Minibinder design against the enamine deaminase RidA

The target is the enamine deaminase RidA (YjgF/YER057c/UK114 family) from Actinomycetes.

Target sequence: MTHTAHDTTVHINPTTWNAGFHYDQAQLRRAPEMLLTLAGQGPVDASGQLLHPGEVAPQLAAAFANVEELLAAGGMGLRDVLRMTVFTTDVDGTLAAYGAIVSRLAAAGATPPATLVGVTRLAIPGMTVEIEVTAGR

Starting minibinder sequence: GVKILYSLDPDYESEDQENGQFTLQLHDKNDRISSKELPKGTSLEEAKEVVEEIKDDYKMIVVFFIPAR

Structure prediction before any mutation:
Amino acid sequence: MTHTAHDTTVHINPTTWNAGFHYDQAQLRRAPEMLLTLAGQGPVDASGQLLHPGEVAPQLAAAFANVEELLAAGGMGLRDVLRMTVFTTDVDGTLAAYGAIVSRLAAAGATPPATLVGVTRLAIPGMTVEIEVTAGR
Amino acid sequence: GVKILYSLDPDYESEDQENGQFTLQLHDKNDRISSKELPKGTSLEEAKEVVEEIKDDYKMIVVFFIPAR
């Protein structure tokens, strides 16, 4: 167990109906000294090529990898995520693939408050998921 | 019928079950949402048996595996 200097995050879950999703219903934190806000991350490579058109599971993995890369570039990790929103055109397919995200969050000891929400479409044809993150420390 | 989703990391391996836990996310026929943790050490095959045993009470069951951390 690591005690980070001044890790005073209060994990607030007055009920447990959502425990399987591996997020806190709320977190109370001190105001961070630095905020890192990410544009929505889609399953796009460095050249702007859409990866895995129409394939939710590999798209979710690719979008999440892009989130992790931006966090690292900003000097942050998954434990610094304050809020995560996953937008999808296929809620059931995303739920079926979401275990990979749960696994990575659990490995990092992270339970950020999160939303998974279905949308009619995303901006790029063939894109099924997009992930928006705010982080801070 | 019931919607059953096994939402596992593609890298899940049976050896991982010793250090983690299957958790069921449940939506019942009365629209109540709950979560059920299966005992640590439960195998995927055992988790499937639990799901088959209880599925008639639910509209949706999502099965996650939470590795130890």

All structures and outcomes here are computed, with no binding measurements behind them.

The first step is S34P, and predicted affinity is much lower. Ser34, in the binder's third strand, only grazes the target's Trp17, yet with proline there the binder cannot be placed reliably. Proline lacks a backbone NH and restricts the chain's shape, so the likely problem is distortion of the strand. The starting design remains the running best.

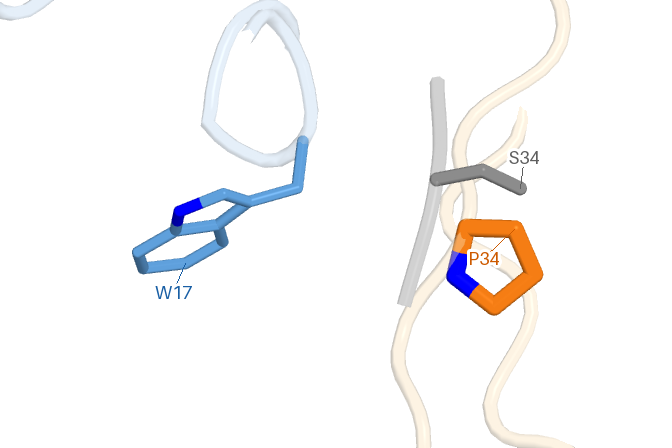
S34P beside the target's Trp17, with the old side chain in gray, the new one in orange and target residues in blue. Throughout, dashed lines are the polar contacts of just the one model drawn; some don't hold up in repeat predictions, and the text doesn't count them.

P67S is predicted to be harmless. Pro67, in the binder's C-terminal loop, rests against Ser103 and Ala106 on a target helix, whereas serine keeps only a faint contact with Ala106. That loss has no clear cost in this design, but with nothing gained, proline stays.

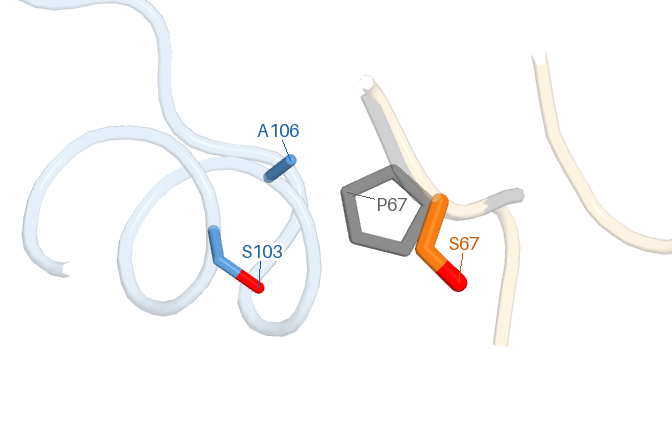
P67S with the target's Ser103 and Ala106.

With I66L, predicted affinity is about the same. Ile66, in the binder's fourth strand, lies at the fringe of the target's Gly20, His22, Val102 and Ala106. Leucine settles more firmly against His22 and Val102. The two side chains share their size and nonpolar character, which probably makes them interchangeable here. The substitution is not kept.

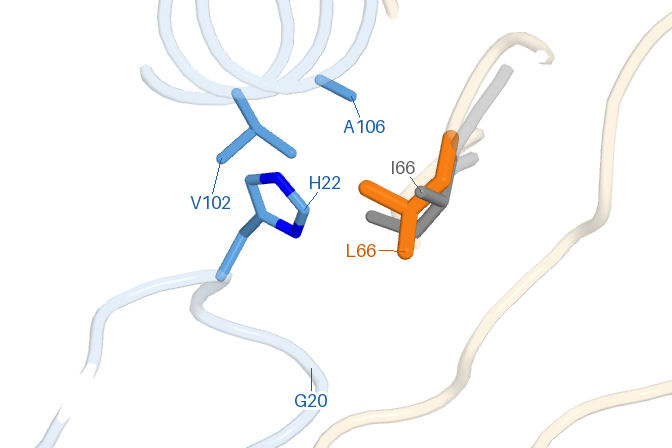
I66L among the target's Gly20, His22, Val102 and Ala106.

The predicted effect of L5F is positive. Leu5, in the binder's first strand, contacts only the target's Ala96, while phenylalanine reaches Asp92, Leu95 and Ala96. These residues span a turn of helix, and the broad ring plausibly covers more of its nonpolar surface. The L5F design becomes the running best.

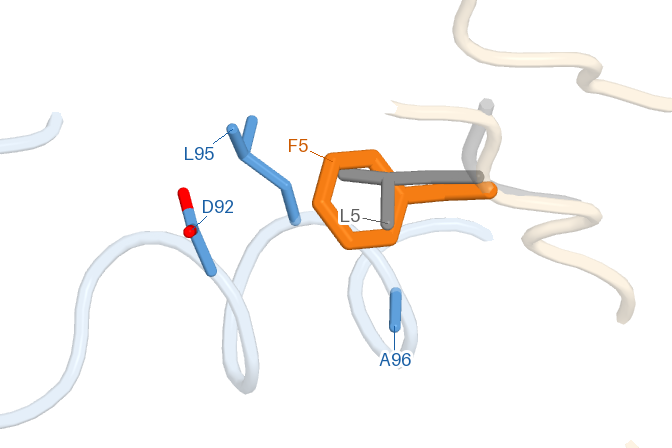
L5F against the target's Asp92, Leu95 and Ala96.

S35P leaves predicted affinity essentially unchanged. Ser35, in the binder's third strand, touches the target's Ala19 and hydrogen-bonds to the backbone of Gly20. Proline gives up that bond but lies against Thr16, Trp17 and Ala19, and the binder's Thr23 also loses its contact with Gly20. The new packing may offset these losses. Serine is retained.

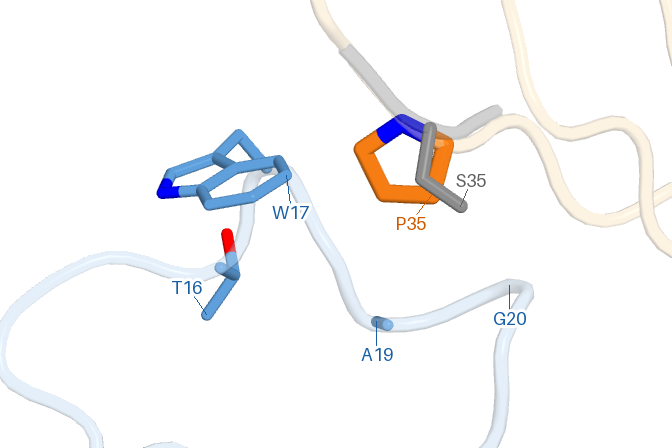
S35P with the target's Thr16, Trp17, Ala19 and Gly20.

F64S is predicted to be very harmful. Phe64, in the binder's fourth strand, sits between two helical parts of the target, touching Gly20 and Phe21 on one and Tyr98, Gly99 and Val102 on the other. With serine, no dependable binding arrangement emerges. Glycines leave room for a large partner side chain, and a small polar one presumably leaves this nonpolar hollow empty. Phe64 stays.

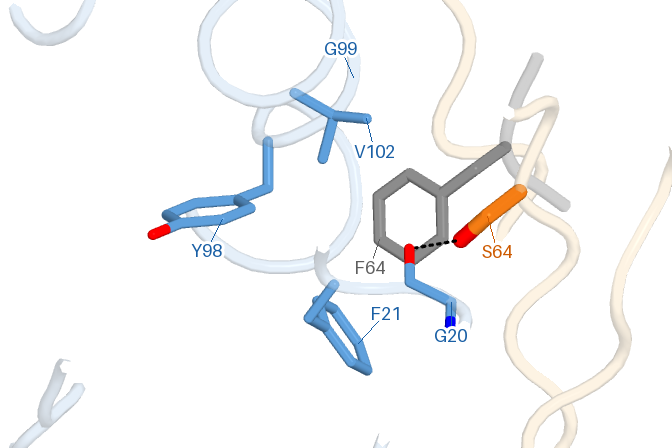
F64S among the target's Gly20, Phe21, Tyr98, Gly99 and Val102.

The next step tries P67S on the design carrying Phe5, and the predicted effect is negative. As before, proline's contacts with the target's Ser103 and Ala106 shrink to a light touch on Ala106. The binder's Arg69 also leaves the vicinity of the target's Arg79, although separating like charges should not hurt. The contacts do not explain why the substitution costs more this time, and it is again set aside.

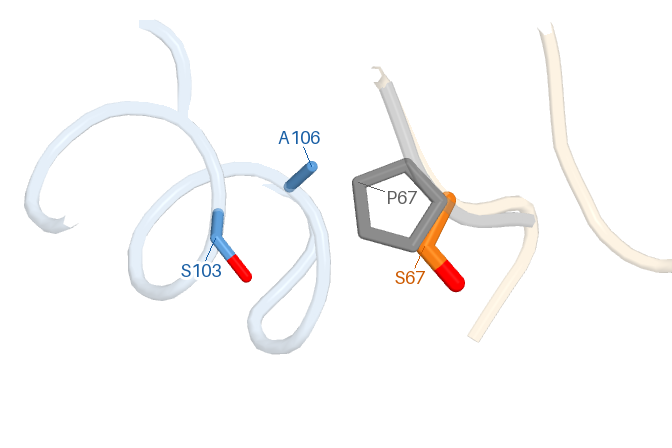
P67S in the Phe5 design, with the target's Ser103 and Ala106.

I33K lowers predicted affinity. Ile33, in the binder's third strand, leans on the target's loop residue Trp17. Lysine does so too, and the binder's Ser35 gains a contact with the same tryptophan, so lost contact is not the explanation. A flexible, charged side chain may suit the indole ring, or the binder's own strand, less well than a branched nonpolar one. Isoleucine is kept.

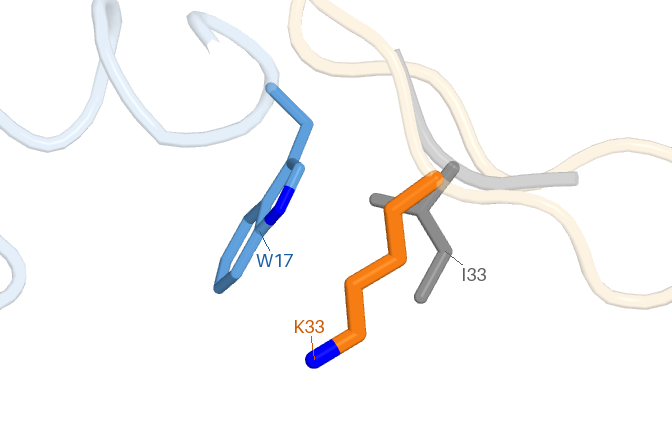
I33K beside the target's Trp17.

For I66E, the predicted effect is strongly negative. The binder's Ile66 makes only marginal contacts with the target's Gly20, His22, Val102 and Ala106, but the glutamate variant has no trustworthy position on the target. Since leucine is tolerated, a reasonable inference is that a carboxylate is costly to bury in these mostly nonpolar surroundings. The running best is unchanged.

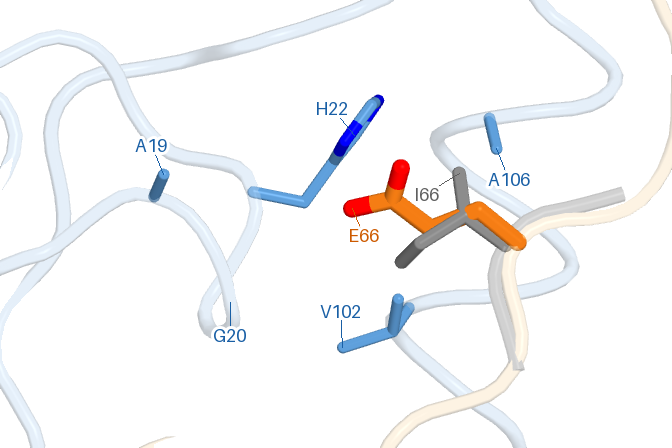
I66E laid onto the earlier design's pose, near the target's Ala19, Gly20, His22, Val102 and Ala106.

K3H brings a large drop in predicted affinity. Lys3, in the binder's first strand, lies against the target's Asp92 and forms a salt bridge with it. With histidine, the arrangement of the complex becomes uncertain. Histidine is shorter and mostly uncharged at neutral pH, so it probably cannot replace that pairing. Lysine stays.

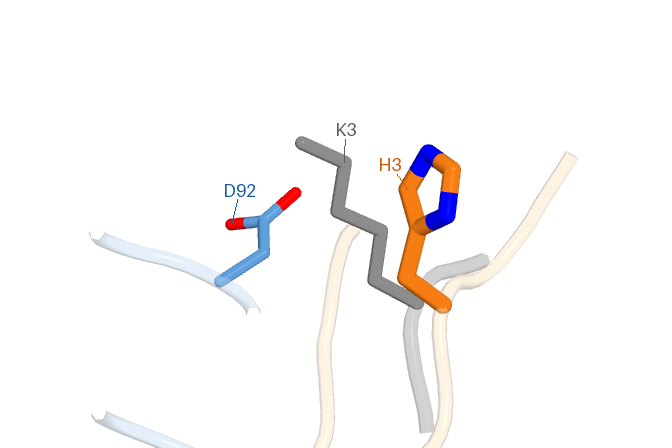
K3H laid onto the earlier design's pose, beside the target's Asp92.

Predicted affinity is also far lower with S7L. Ser7, in the binder's first strand, touches the target's Ala96 and is within hydrogen-bonding reach of the backbone at Leu95, Ala96, Tyr98 and Gly99. The leucine variant yields no reliable complex. Leucine has no hydroxyl and needs more room, so it likely both removes the bonding and crowds the helix. It is not carried forward.

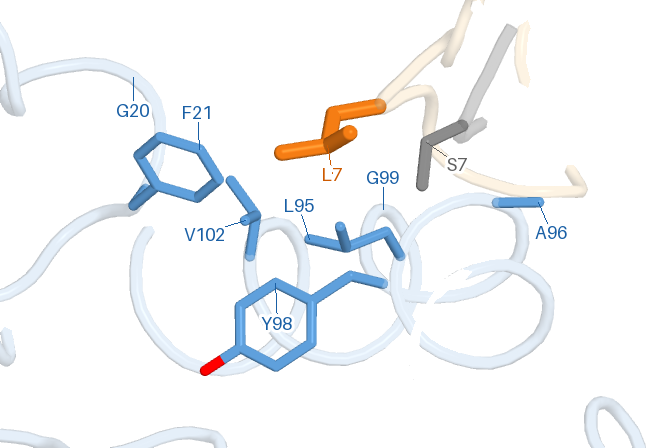
S7L with the target's Gly20, Phe21, Leu95, Ala96, Tyr98, Gly99 and Val102.

S34Q is predicted to be helpful. Like serine, glutamine at binder position 34 merely brushes the target's Trp17, so the contacts do not account for the gain. Glutamine may support the local strand conformation, which would fit the damage done by proline here. Gln34 joins Phe5 in the running best.

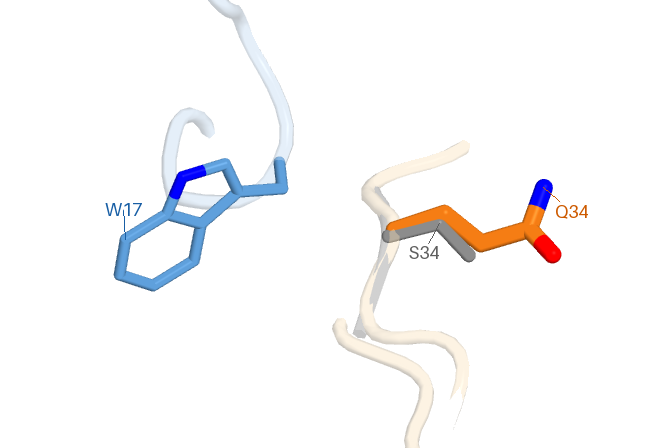
S34Q beside the target's Trp17.

With E15Y, predicted affinity is higher. Glu15, in a binder loop, has no lasting contact with the target, whereas tyrosine lies against Ser103 and Ala107. Other binder residues adjust as well. Asp9 trades its contact and hydrogen bond with the target's Ser103 for a salt bridge to Arg104, Phe65 gains a backbone hydrogen bond to Ser103, and Ile66 now sits against His22. The ring appears to extend the interface along the helix over small side chains, though the accompanying shifts may contribute. Tyr15 enters the running best.

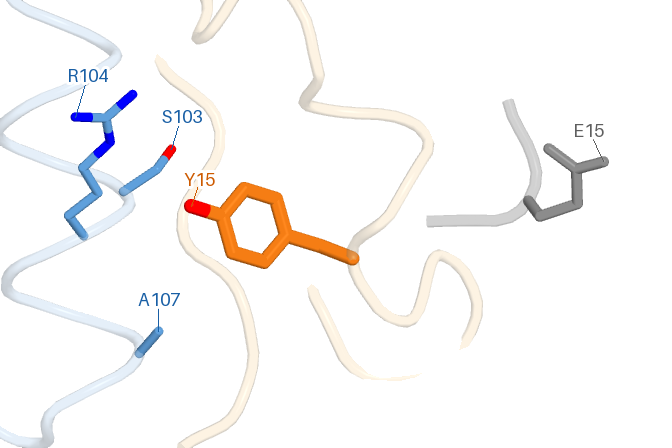
E15Y with the old binder laid onto the new pose, near the target's Ser103, Arg104 and Ala107.

K3H, now tested alongside Gln34 and Tyr15, is predicted to be harmful. Histidine makes no sustained target contact, so the packing and salt bridge between the binder's Lys3 and the target's Asp92 disappear. The binder's Met60 also loses touch with the target's Leu95. The penalty is milder than before, perhaps because the extended interface holds the binder in place, but lysine is still preferred and retained.

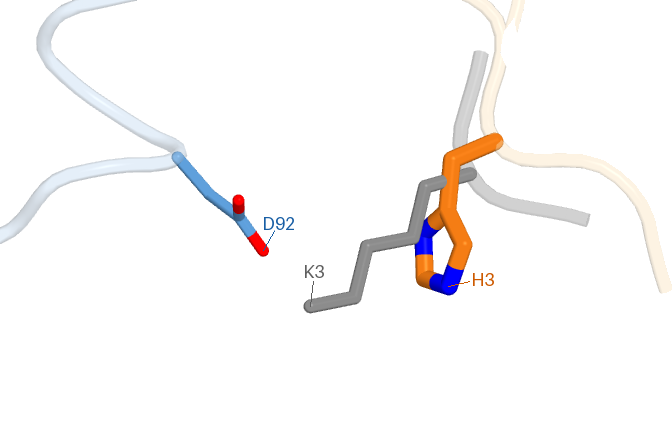
K3H in the design carrying Gln34 and Tyr15, beside the target's Asp92.

The predicted effect of Q25M is neutral. Gln25, in the binder's second strand, hydrogen-bonds to the target backbone at Trp17 and Gly20 and contacts Asn18 and Phe21. Methionine loses those bonds and rests on Gly20 and Phe21, while the binder's Ser35 gains hydrogen bonds to the backbone of the target's Trp17 and Ala19. Serine may be taking over part of the polar role. Glutamine remains in the running best.

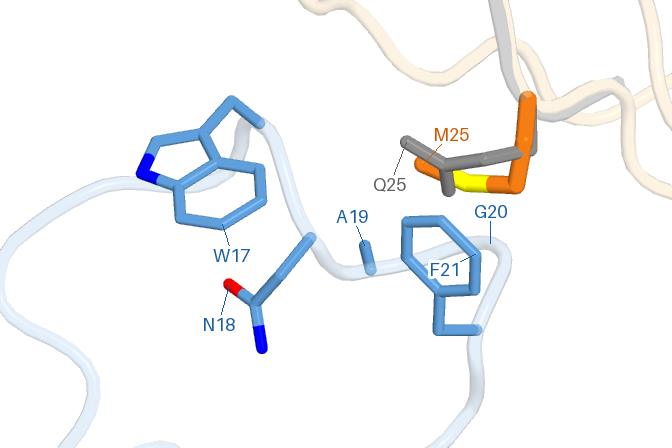
Q25M with the target's Trp17, Asn18, Ala19, Gly20 and Phe21.

F64L gives lower predicted affinity. Where the binder's Phe64 fits closely against the target's Gly20, Phe21, Tyr98, Gly99 and Val102, leucine loses Tyr98 and only skims the others. A new hydrogen bond from the binder's Ser35 to the backbone of the target's Trp17 does not make up the difference. Together with the heavier penalty for serine, this suggests that the hollow needs bulk as well as nonpolar character. Phenylalanine is kept.

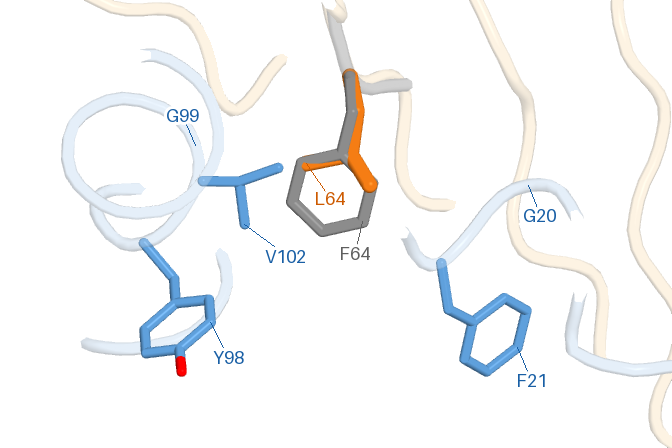
F64L among the target's Gly20, Phe21, Tyr98, Gly99 and Val102.

The predicted effect of I66F is negative. In the running best, the binder's Ile66 rests on the target's His22, and phenylalanine adds Gly20, Val102 and Ala106. However, the binder's Met60, on the same strand, loses its contact with the target's Leu95. The ring may be large enough to shift the strand, so that broader local contact comes with a poorer overall fit. Ile66 stays.

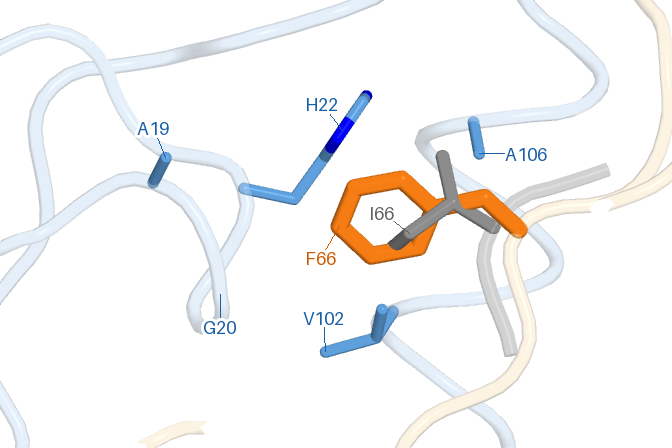
I66F near the target's Ala19, Gly20, His22, Val102 and Ala106.

Y6I is predicted to be harmless. Tyrosine and isoleucine at binder position 6 each make only glancing contact with the target's Ala96. Side chains alternate along a strand, so this one, between Phe5 and Ser7 of the binder, probably points away from the interface. The substitution is not adopted.

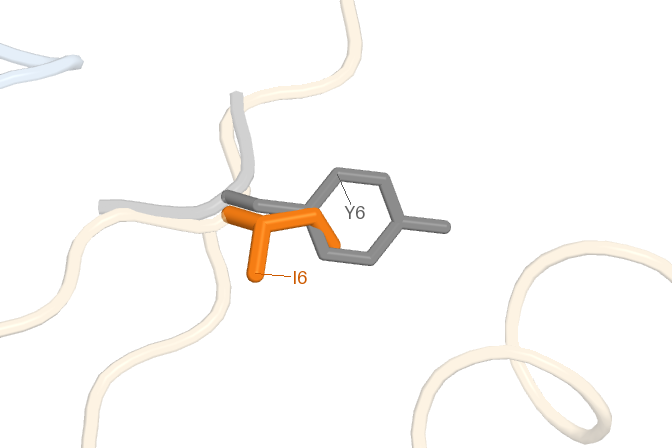
Y6I, with no target residue close enough to be drawn.

R69K makes no appreciable difference to predicted affinity. At the binder's C-terminus, both arginine and lysine touch the target's Gly109 and lie near its Arg79. The positive charge is conserved, so any repulsion presumably persists. Arginine is retained.

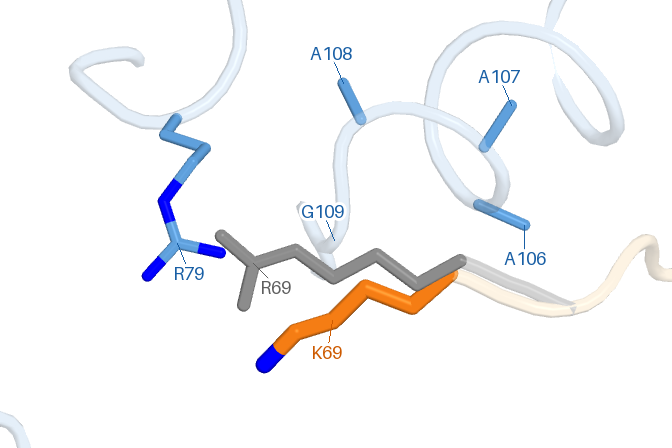
R69K with the target's Arg79, Ala106, Ala107, Ala108 and Gly109.

The best design overall carries L5F/E15Y/S34Q. Its predicted affinity is much higher than that of the starting design, and its interface is modelled with confidence.

Final minibinder sequence: GVKIFYSLDPDYESYDQENGQFTLQLHDKNDRIQSKELPKGTSLEEAKEVVEEIKDDYKMIVVFFIPAR

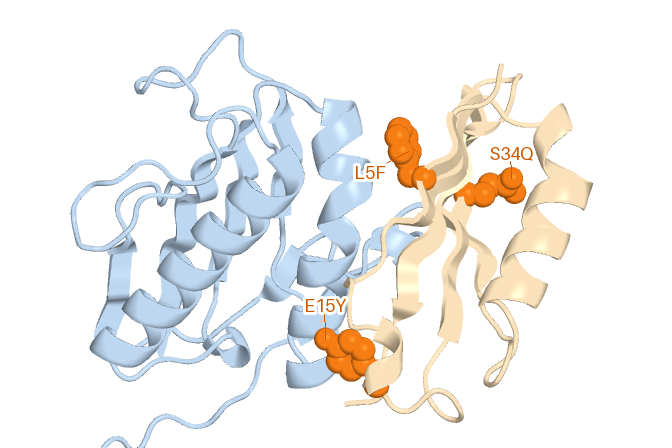
The whole final complex, with the target in pale blue, the binder in pale orange and the side chains that differ from the start as orange spheres.

The predictions favor a binder that lays its strands across the target's Trp17–His22 segment and the helical stretch from Asp92 to Ala107. Three binder positions appear to anchor it: a large aromatic at 64 between the target's Gly20 and Gly99, a small hydroxyl side chain at 7 against the helix backbone, and a long, positively charged one at 3 opposite Asp92. Aromatic rings at binder positions 5 and 15 extend the coverage toward the target's Leu95 and Ala107, respectively.

Around this core, the predictions favor a medium-sized aliphatic residue at binder position 66, isoleucine over lysine at 33, glutamine at 34 and, less consistently, proline at 67. Positions 6, 25, 35 and 69 tolerate the one alternative tried at each. The changes to avoid in the binder are shrinking Phe64, replacing Ser7 with a bulky nonpolar residue, swapping Lys3 for histidine, putting an acidic or bulky aromatic side chain at 66, and placing proline at 34.